Designing a nanobody against a Pseudomonadota sulfurtransferase

A loop phenylalanine is the landmark of this site on the target, a sulfurtransferase from Pseudomonadota. The site also offers a hydrophobic stretch of helix and several arginines. All structures and outcomes here are computed; none is measured.

Target sequence: MTGHFAGDVSPQQAWQRLSDTPDAVLLDVRTKAEWVFVGGPDLGGLGRTVVQIEWQTFPGLARNPAFVEDVRARGVATSRPVYVICRSGVRSRAAAEALAEVGYTTHNVADGFEGQLDAAGHRGVGGWRAAGLPWKQT

Starting nanobody: EVQLVESGGGLVQPGGSLRLSCAASGYAFRYYTIGWYRQAPGKGREFVAAIFAPRIISYADSVKGRFTISRDNSKNTVYLQMNSLRAEDTAVYYCAALDFDYPGERYWGQGTQVTVSS

A model of the two together, with the target as the first chain:
């Protein structure tokens, strides 16, 4: 099966597609540090969970050499559409392209969870959280 | 872009203590992981400790239990409390800011010398 990177989707589009497609996966590729401190998307209202696999690991931010294997080990079959999210869309685009090369159909969630930095150096204009989509912090 | 300035180095006897500070400038400080690295003469830089948040901390095995990293976002400063210092802790200590999105774009301070000698 040939993989395909299908490009960017907005957080709202990703939410709608996850809602409409039970097999679709939201894959959060941020560090464990970010999952713990910043929080992340919450699919509990859909009866589902976010798959969390680090693309790069805290503290040194080295690339996870087992990334693809870790995704497969979580039961993410190549037949499942994958929506990849990170902080601002940078890491998730790289991860989506890497998964596409090995047979996945992938989308990048534009602006990620927290959004890009604005001109004043703040996040929060774009992204999953700014879109008002369900999220949690523990 | 973040600029970092280390301070607090000096000469100390074995078993002594020092507290290093890493003062950051820049409005995005809270979004970086701040780490301490050290470089002894003739060696490469080695990881010492890193902090993203008060409970999101990592230490190198060689310093665990002796060094404590902490972060004060109101002062844009990270601290490294170094206790029970040993001769092998002698090095230039650098702080670094690491961006999760662009880990190859590390921002380094100029370093502060720590010398442990009797």
């Amino acid at each position: 099966m040939t993989g395909h990177f299908a490009g960017d989707v907005s957080p709202q589009q990703a939410w709608q597609r996850l809602s409409d497609t039970p097999d679709a996966v939201l894959l959060d590729v941020r560090t464990k540090a970010e999952w713990v401190f910043v929080g992340g998307p919450d699919l509990g209202g859909l009866g589902r969970t976010v798959v969390q696999i680090e693309w790069q690991t805290f503290p040194g931010l080295a690339r996870n050499p087992a990334f693809v294997e870790d995704v497969r080990a979580r039961g993410v079959a190549t037949s499942r559409p994958v929506y990849v999210i990170c902080r601002s869309g940078v890491r998730s685009r790289a991860a989506a392209e890497a998964l596409a090369e090995v047979g996945y159909t992938t989308h990048n969630v534009a602006d990620g969870f927290e959004g890009q930095l604005d001109a004043a150096g703040h996040r929060g204009v774009g992204g999953w959280r700014a879109a008002g989509l369900p999220w949690k912090q523990t | 872009e973040v600029q970092l300035v280390e301070s607090g180095g000096g000469l100390v006897q074995p078993g002594g203590s020092l507290r290093l500070s890493c003062a950051a400038s820049g409005y995005a400080f809270r979004y970086y992981t701040i780490g301490w690295y050290r470089q002894a003469p003739g060696k490469g830089r080695e990881f010492v400790a890193a902090i993203f948040a008060p409970r999101i901390i990592s230490y190198a095995d060689s310093v665990k239990g002796r060094f404590t990293i902490s972060r004060d976002n109101s002062k844009n400063t990270v601290y490294l409390q170094m206790n029970s210092l040993r001769a092998e802790d002698t090095a230039v200590y650098y702080c670094a800011a690491l961006d999760f999105d662009y880990p190859g774009e590390r921002y380094w301070g100029q370093g502060t010398q720590v010398t442990v000698s009797s």

Numbering runs sequentially along each chain, not by an antibody scheme. Substitutions are always in the binder, and the residues they contact are the target's. Each step is compared with the incumbent, the best design so far, which stays unless beaten.

Step 1. Does p.Tyr27His + p.Ala53Phe + p.Asp101Tyr damage binding? Binder Tyr27 (CDR1) touches target Gly121, and Ala53 (CDR2) touches Phe37. Asp101 (CDR3) forms salt bridges with Arg87 and Arg91, hydrogen-bonds to Ser88 and touches Val90. Result: It does; predicted binding suffers greatly. No reliable pose emerges. Losing the charge that pairs with two arginines is one plausible cause.

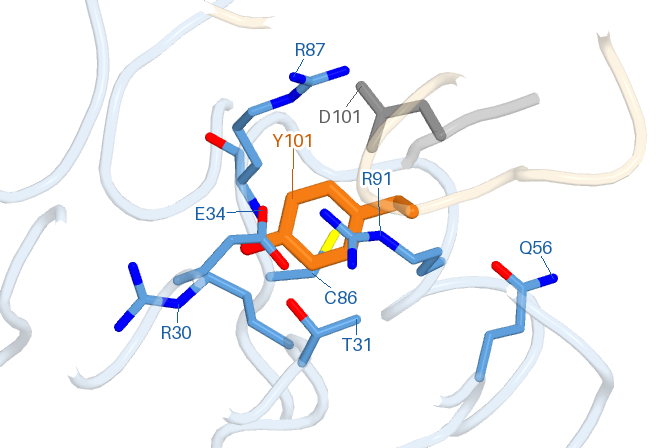
p.Asp101Tyr overlaid on the earlier pose, with the old side chain gray, the new one orange and target residues, including Arg87 and Arg91, blue. Here and below, any dashes link polar atoms that lie close in one sampled model; the discussion ignores those that don't recur across predictions.

Step 2. Verdict on p.Tyr31Trp + p.Ser58Val + p.Asp101Arg? Tyr31 (CDR1) lies against Leu117 and Arg123, its backbone hydrogen-bonded to Arg87. Ser58 (CDR2) touches target Phe58 and Pro59; Asp101 bridges Arg87 and Arg91. Result: Strongly detrimental, as modelled. The binder cannot be placed confidently, perhaps because those arginines repel the new positive charge.

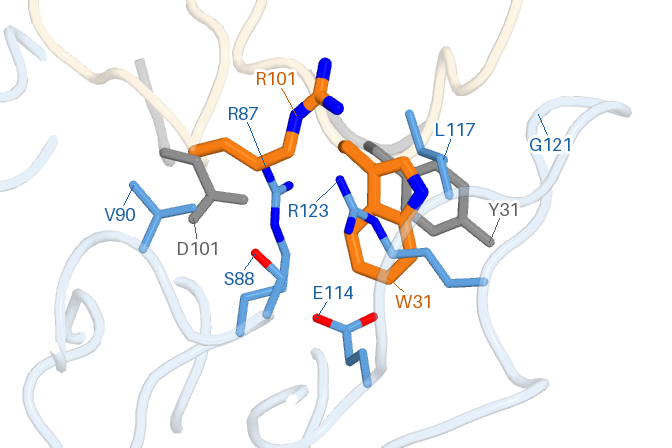
p.Asp101Arg + p.Tyr31Trp overlaid on the earlier pose, near target Arg87, Leu117 and Arg123.

Step 3. Should I expect p.Tyr27Phe + p.Phe52Tyr + p.Glu105Lys to boost binding? Tyr27 touches Gly121, Phe52 (CDR2) nestles among Ala33, Phe37, Val38 and Phe58, and Glu105 (CDR3) has no steady partner. Result: Yes, a boost is predicted, and all three carry forward. Tyr52 keeps the ring's contacts except Val38, while Phe27 and Lys105 make no lasting contact. These contacts do not explain the gain.

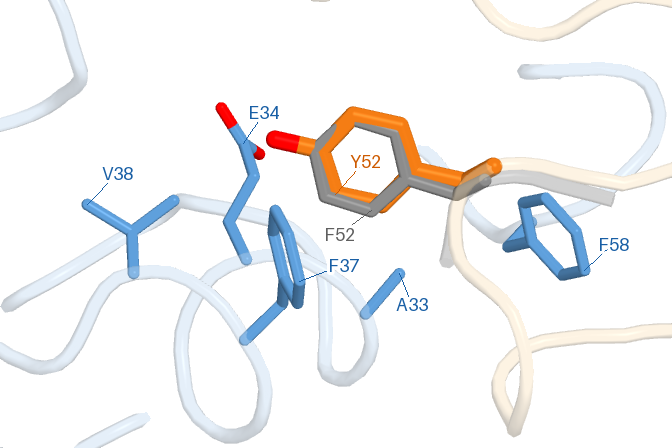
p.Phe52Tyr among target Ala33, Phe37, Val38 and Phe58.

Step 4. Does p.Tyr52Gln + p.Ile56Met damage binding? Tyr52 contacts Ala33, Phe37 and Phe58; Ile56, also in CDR2, contacts Ala33, Val36 and Phe58. Result: It does; computed binding falls sharply. The pose is uncertain. Flexible side chains may fill this hydrophobic patch less well than a ring and a branched chain.

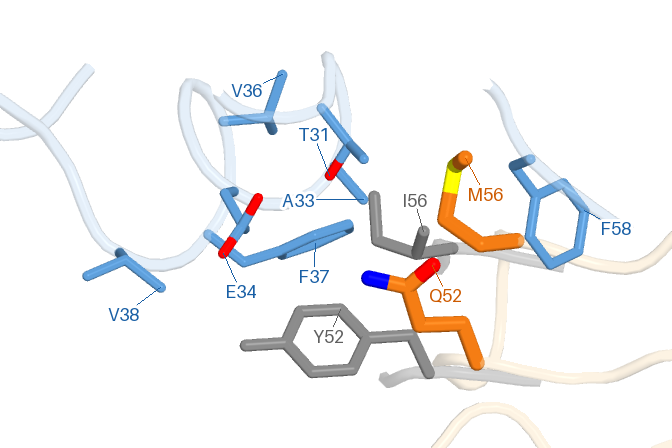
p.Tyr52Gln + p.Ile56Met beside target Ala33, Val36, Phe37 and Phe58.

Step 5. Verdict on p.Tyr31Leu + p.Ser58Asp? In the incumbent, Tyr31 contacts Arg87, Leu117 and Arg123, and also hydrogen-bonds to the Arg123 backbone. Ser58 rests on Phe58 and Pro59. Result: Predicted to be highly detrimental. No trustworthy complex results. Leucine lacks tyrosine's ring and hydroxyl, and aspartate brings charge to a nonpolar surface; either could be responsible.

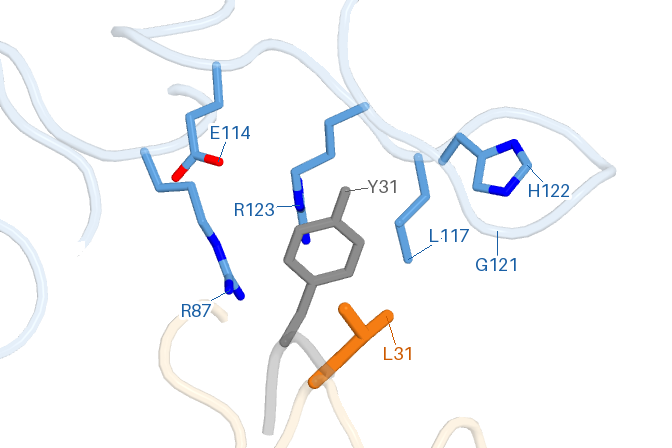
p.Tyr31Leu near target Arg87, Leu117 and Arg123.

Step 6. Should I expect p.Tyr52Asp + p.Ser58Arg to boost binding? Both original residues touch target Phe58, with Tyr52 also reaching Ala33 and Phe37, and Ser58 reaching Pro59. Result: No, expect a steep decline. The model settles on no clear pose, possibly because burying charges against hydrophobic residues is costly.

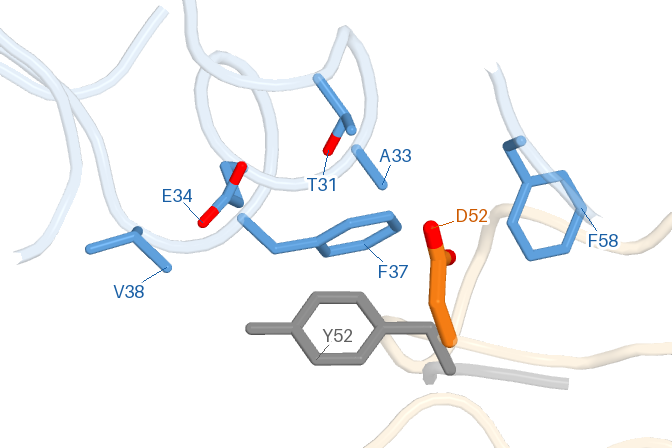
p.Tyr52Asp facing target Ala33, Phe37 and Phe58.

Step 7. Does p.Phe27Tyr + p.Ala28Gly + p.Ser58Ala damage binding? Phe27 has no steady partner, its neighbour Ala28 touches Leu117, and Ser58 touches Phe58 and Pro59. Result: It doesn't; predicted binding is about stable, and the incumbent stays. Tyr27 regains Gly121, which Gly28 only grazes after losing Leu117. Ala58 keeps both contacts, suggesting that the serine hydroxyl is dispensable.

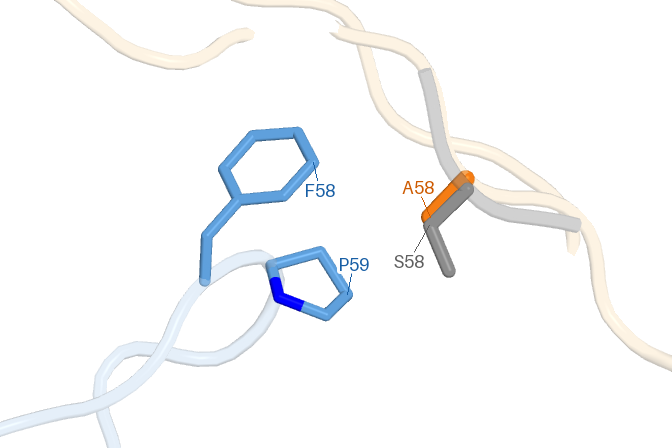
p.Ser58Ala against target Phe58 and Pro59.

Step 8. Verdict on p.Tyr31Trp + p.Tyr52Ser + p.Ile56Leu? Tyr31 engages Arg87, Leu117 and Arg123, while Tyr52 and Ile56 span the target's hydrophobic helix and Phe58. Result: Severely detrimental in the prediction. No dependable pose is found. Serine probably leaves a gap where the ring sat, though the other substitutions may contribute.

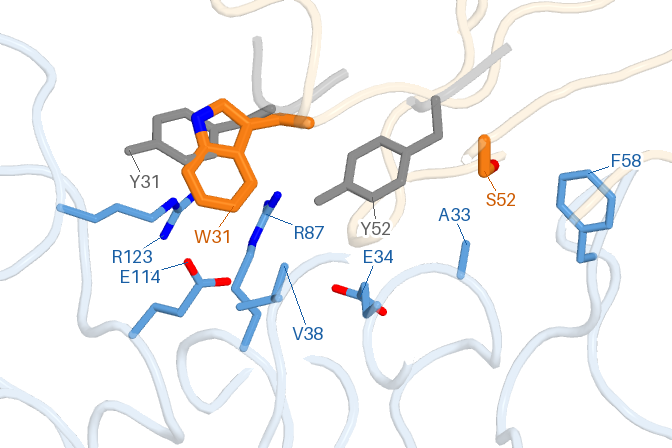
p.Tyr31Trp + p.Tyr52Ser with target Ala33, Phe58, Arg87 and Arg123.

Step 9. Should I expect p.Tyr31Lys + p.Ile57Tyr + p.Asp101Glu to boost binding? Tyr31 contacts Arg87, Leu117 and Arg123, Ile57 (CDR2) brushes Phe58, and Asp101 pairs with Arg87 and Arg91. Result: No, expect a large decline. The binder's placement is unresolved. Lysine may be repelled by the arginines, and glutamate, though still negative, may be too long.

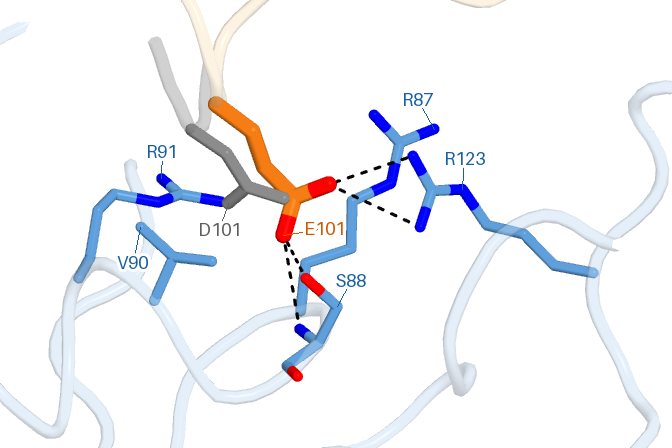
p.Asp101Glu near target Arg87, Ser88 and Arg91.

Step 10. Does p.Ala50Thr + p.Tyr52Trp damage binding? Ala50 (CDR2) skims Phe58 and Pro59; Tyr52 contacts Ala33, Phe37 and Phe58. Result: It does; modelled binding suffers. Thr50 packs more closely, Trp52 keeps the same partners and binder Phe100 gains Phe58. However, CDR1 loses Ala28 on Leu117, Thr33 on Phe58 and Tyr31's hydrogen bond to Arg123. The extra bulk may displace that loop.

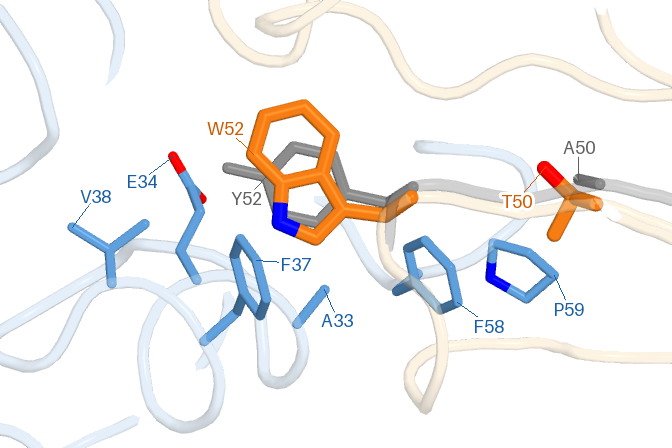
p.Tyr52Trp + p.Ala50Thr beside target Phe37, Phe58 and Pro59.

Step 11. Verdict on p.Ser58Val + p.Phe100Gly? Ser58 touches Phe58 and Pro59. Phe100 (CDR3) lies against Thr31, Glu34, Leu61 and Arg91, its backbone hydrogen-bonded to Arg91. Result: Roughly neutral, as computed; the incumbent stays. Val58 keeps both partners. Gly100 loses the ring's packing but makes backbone hydrogen bonds to Gln56 and Arg91, which may compensate. Elsewhere, binder Thr33 loses Phe58 and Pro103 loses Leu61.

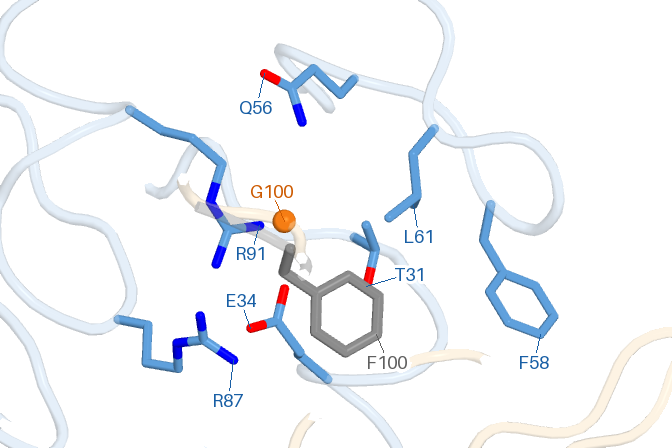
p.Phe100Gly among target Gln56, Leu61 and Arg91.

Step 12. Should I expect p.Tyr52Trp + p.Tyr102Asn to boost binding? Tyr52 contacts Ala33, Phe37 and Phe58, and Tyr102 (CDR3) covers Val90. Result: No, expect a decline. Trp52 adds Glu34 and the binder's Phe100 backbone bonds to Gln56, but Asn102 loses Val90. Both Trp52 designs fall behind, hinting at an oversized ring, although neither isolates it.

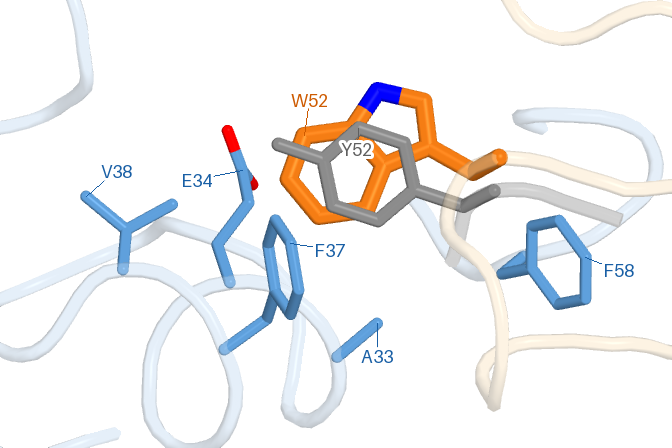
p.Tyr52Trp near target Ala33, Glu34, Phe37 and Phe58.

Step 13. Does p.Ile56Val + p.Phe100Met damage binding? Ile56 touches Ala33, Val36 and Phe58; Phe100 touches Thr31, Glu34, Leu61 and Arg91. Result: It does; predicted binding weakens. Val56 no longer reaches Val36, and Met100 loses Arg91 while its backbone bonds to Gln56. Since even glycine was tolerated at 100, the lost Val36 or Arg91 contact seems likelier to matter than the missing ring.

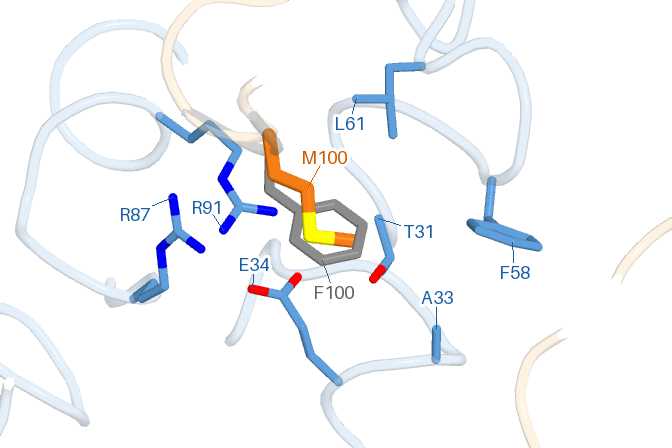
p.Phe100Met among target Thr31, Glu34, Leu61 and Arg91.

Step 14. Verdict on p.Thr33Ile + p.Ser58Ala? Thr33 (CDR1) touches Phe58, and Ser58 touches Phe58 and Pro59. Result: Predicted to be beneficial; both carry forward. Ile33 keeps Phe58 and adds Leu61, while Ala58 retains serine's partners. Ala58 also appeared in neutral step 7, so isoleucine's broader hydrophobic contact is the likelier cause, though it is untested alone.

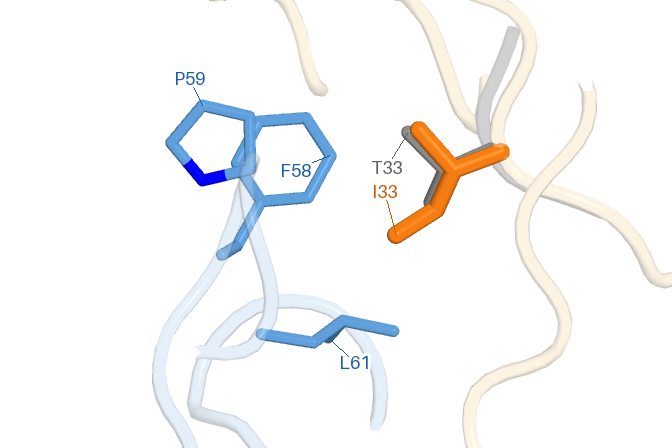
p.Thr33Ile beside target Phe58, Pro59 and Leu61.

Step 15. Should I expect p.Ala53Asp + p.Arg106Lys to boost binding? Ala53 rests on Phe37, and Arg106 (CDR3) hydrogen-bonds to the Gly60 backbone. Result: No, expect a sharp decline. Asp53 still meets Phe37, but Lys106 has no steady partner. A carboxylate against an aromatic ring and the lost hydrogen bond could both be costly.

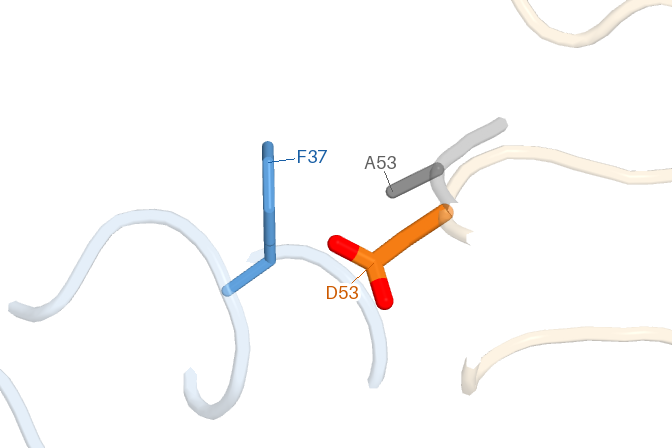
p.Ala53Asp next to target Phe37.

Step 16. Does p.Ala58Met + p.Asp101Trp damage binding? Ala58 touches Phe58 and Pro59; Asp101 engages Arg87, Ser88, Val90 and Arg91. Result: It does; computed binding suffers badly. No convincing pose remains. Tryptophan cannot replace the salt bridges, and methionine may add crowding.

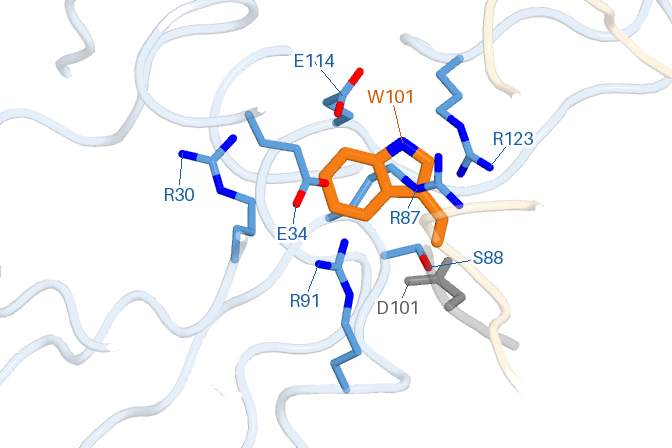
p.Asp101Trp overlaid on the earlier pose, near target Arg87, Ser88 and Arg91.

Step 17. Verdict on p.Ile57Asn + p.Gly104Asp? Ile57 only brushes Phe58, and Gly104 (CDR3) makes no lasting contact. Result: Beneficial, as modelled; both carry forward. Asn57 remains marginal and Asp104 finds no steady partner, although binder Tyr52 gains Glu34. The effect may be indirect, since the substituted residues' own contacts do not explain it.

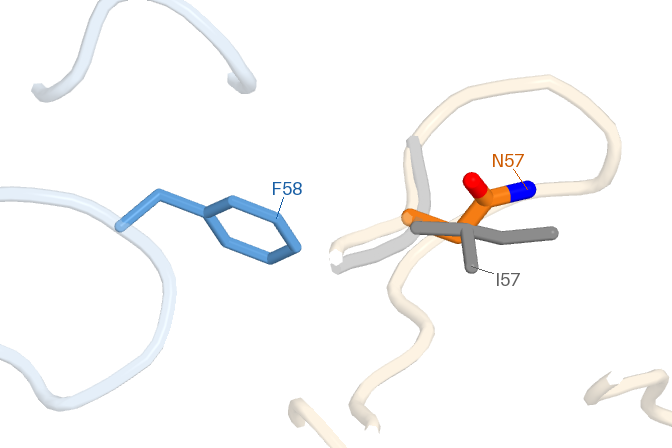
p.Ile57Asn near target Phe58.

The step 17 design is the overall best, with a confidently modelled interface and far better predicted binding than the start. It carries p.Tyr27Phe + p.Thr33Ile + p.Phe52Tyr + p.Ile57Asn + p.Ser58Ala + p.Gly104Asp + p.Glu105Lys.

Final nanobody: EVQLVESGGGLVQPGGSLRLSCAASGFAFRYYIIGWYRQAPGKGREFVAAIYAPRINAYADSVKGRFTISRDNSKNTVYLQMNSLRAEDTAVYYCAALDFDYPDKRYWGQGTQVTVSS

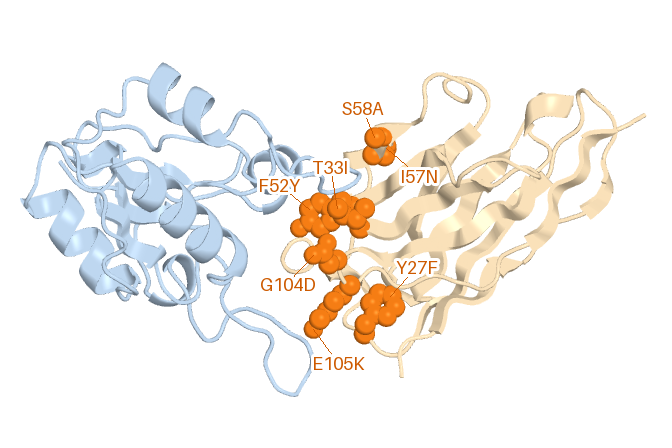
The whole final complex, with the target pale blue, the binder pale orange and side chains that differ from the start as orange spheres.

What does this target want from a binder? Over its hydrophobic helix and Phe58 loop, the predictions favor uncharged, closely fitting side chains: a single aromatic ring at binder position 52, isoleucine at 33 and 56, alanine at 53 and a small residue at 58. Among the target's arginines, they favor keeping the binder's salt-bridging Asp99 (never varied) and Asp101, along with Tyr31. Binder Arg106 supplies a hydrogen bond to target Gly60, and at position 100 backbone bonding may matter more than the ring.

The predictions disfavor replacing Tyr31 or Asp101, even the latter with glutamate; removing or enlarging the ring at 52; and placing charge at 52, 53 or 58. Because every step combines substitutions, these preferences for individual positions remain inferences.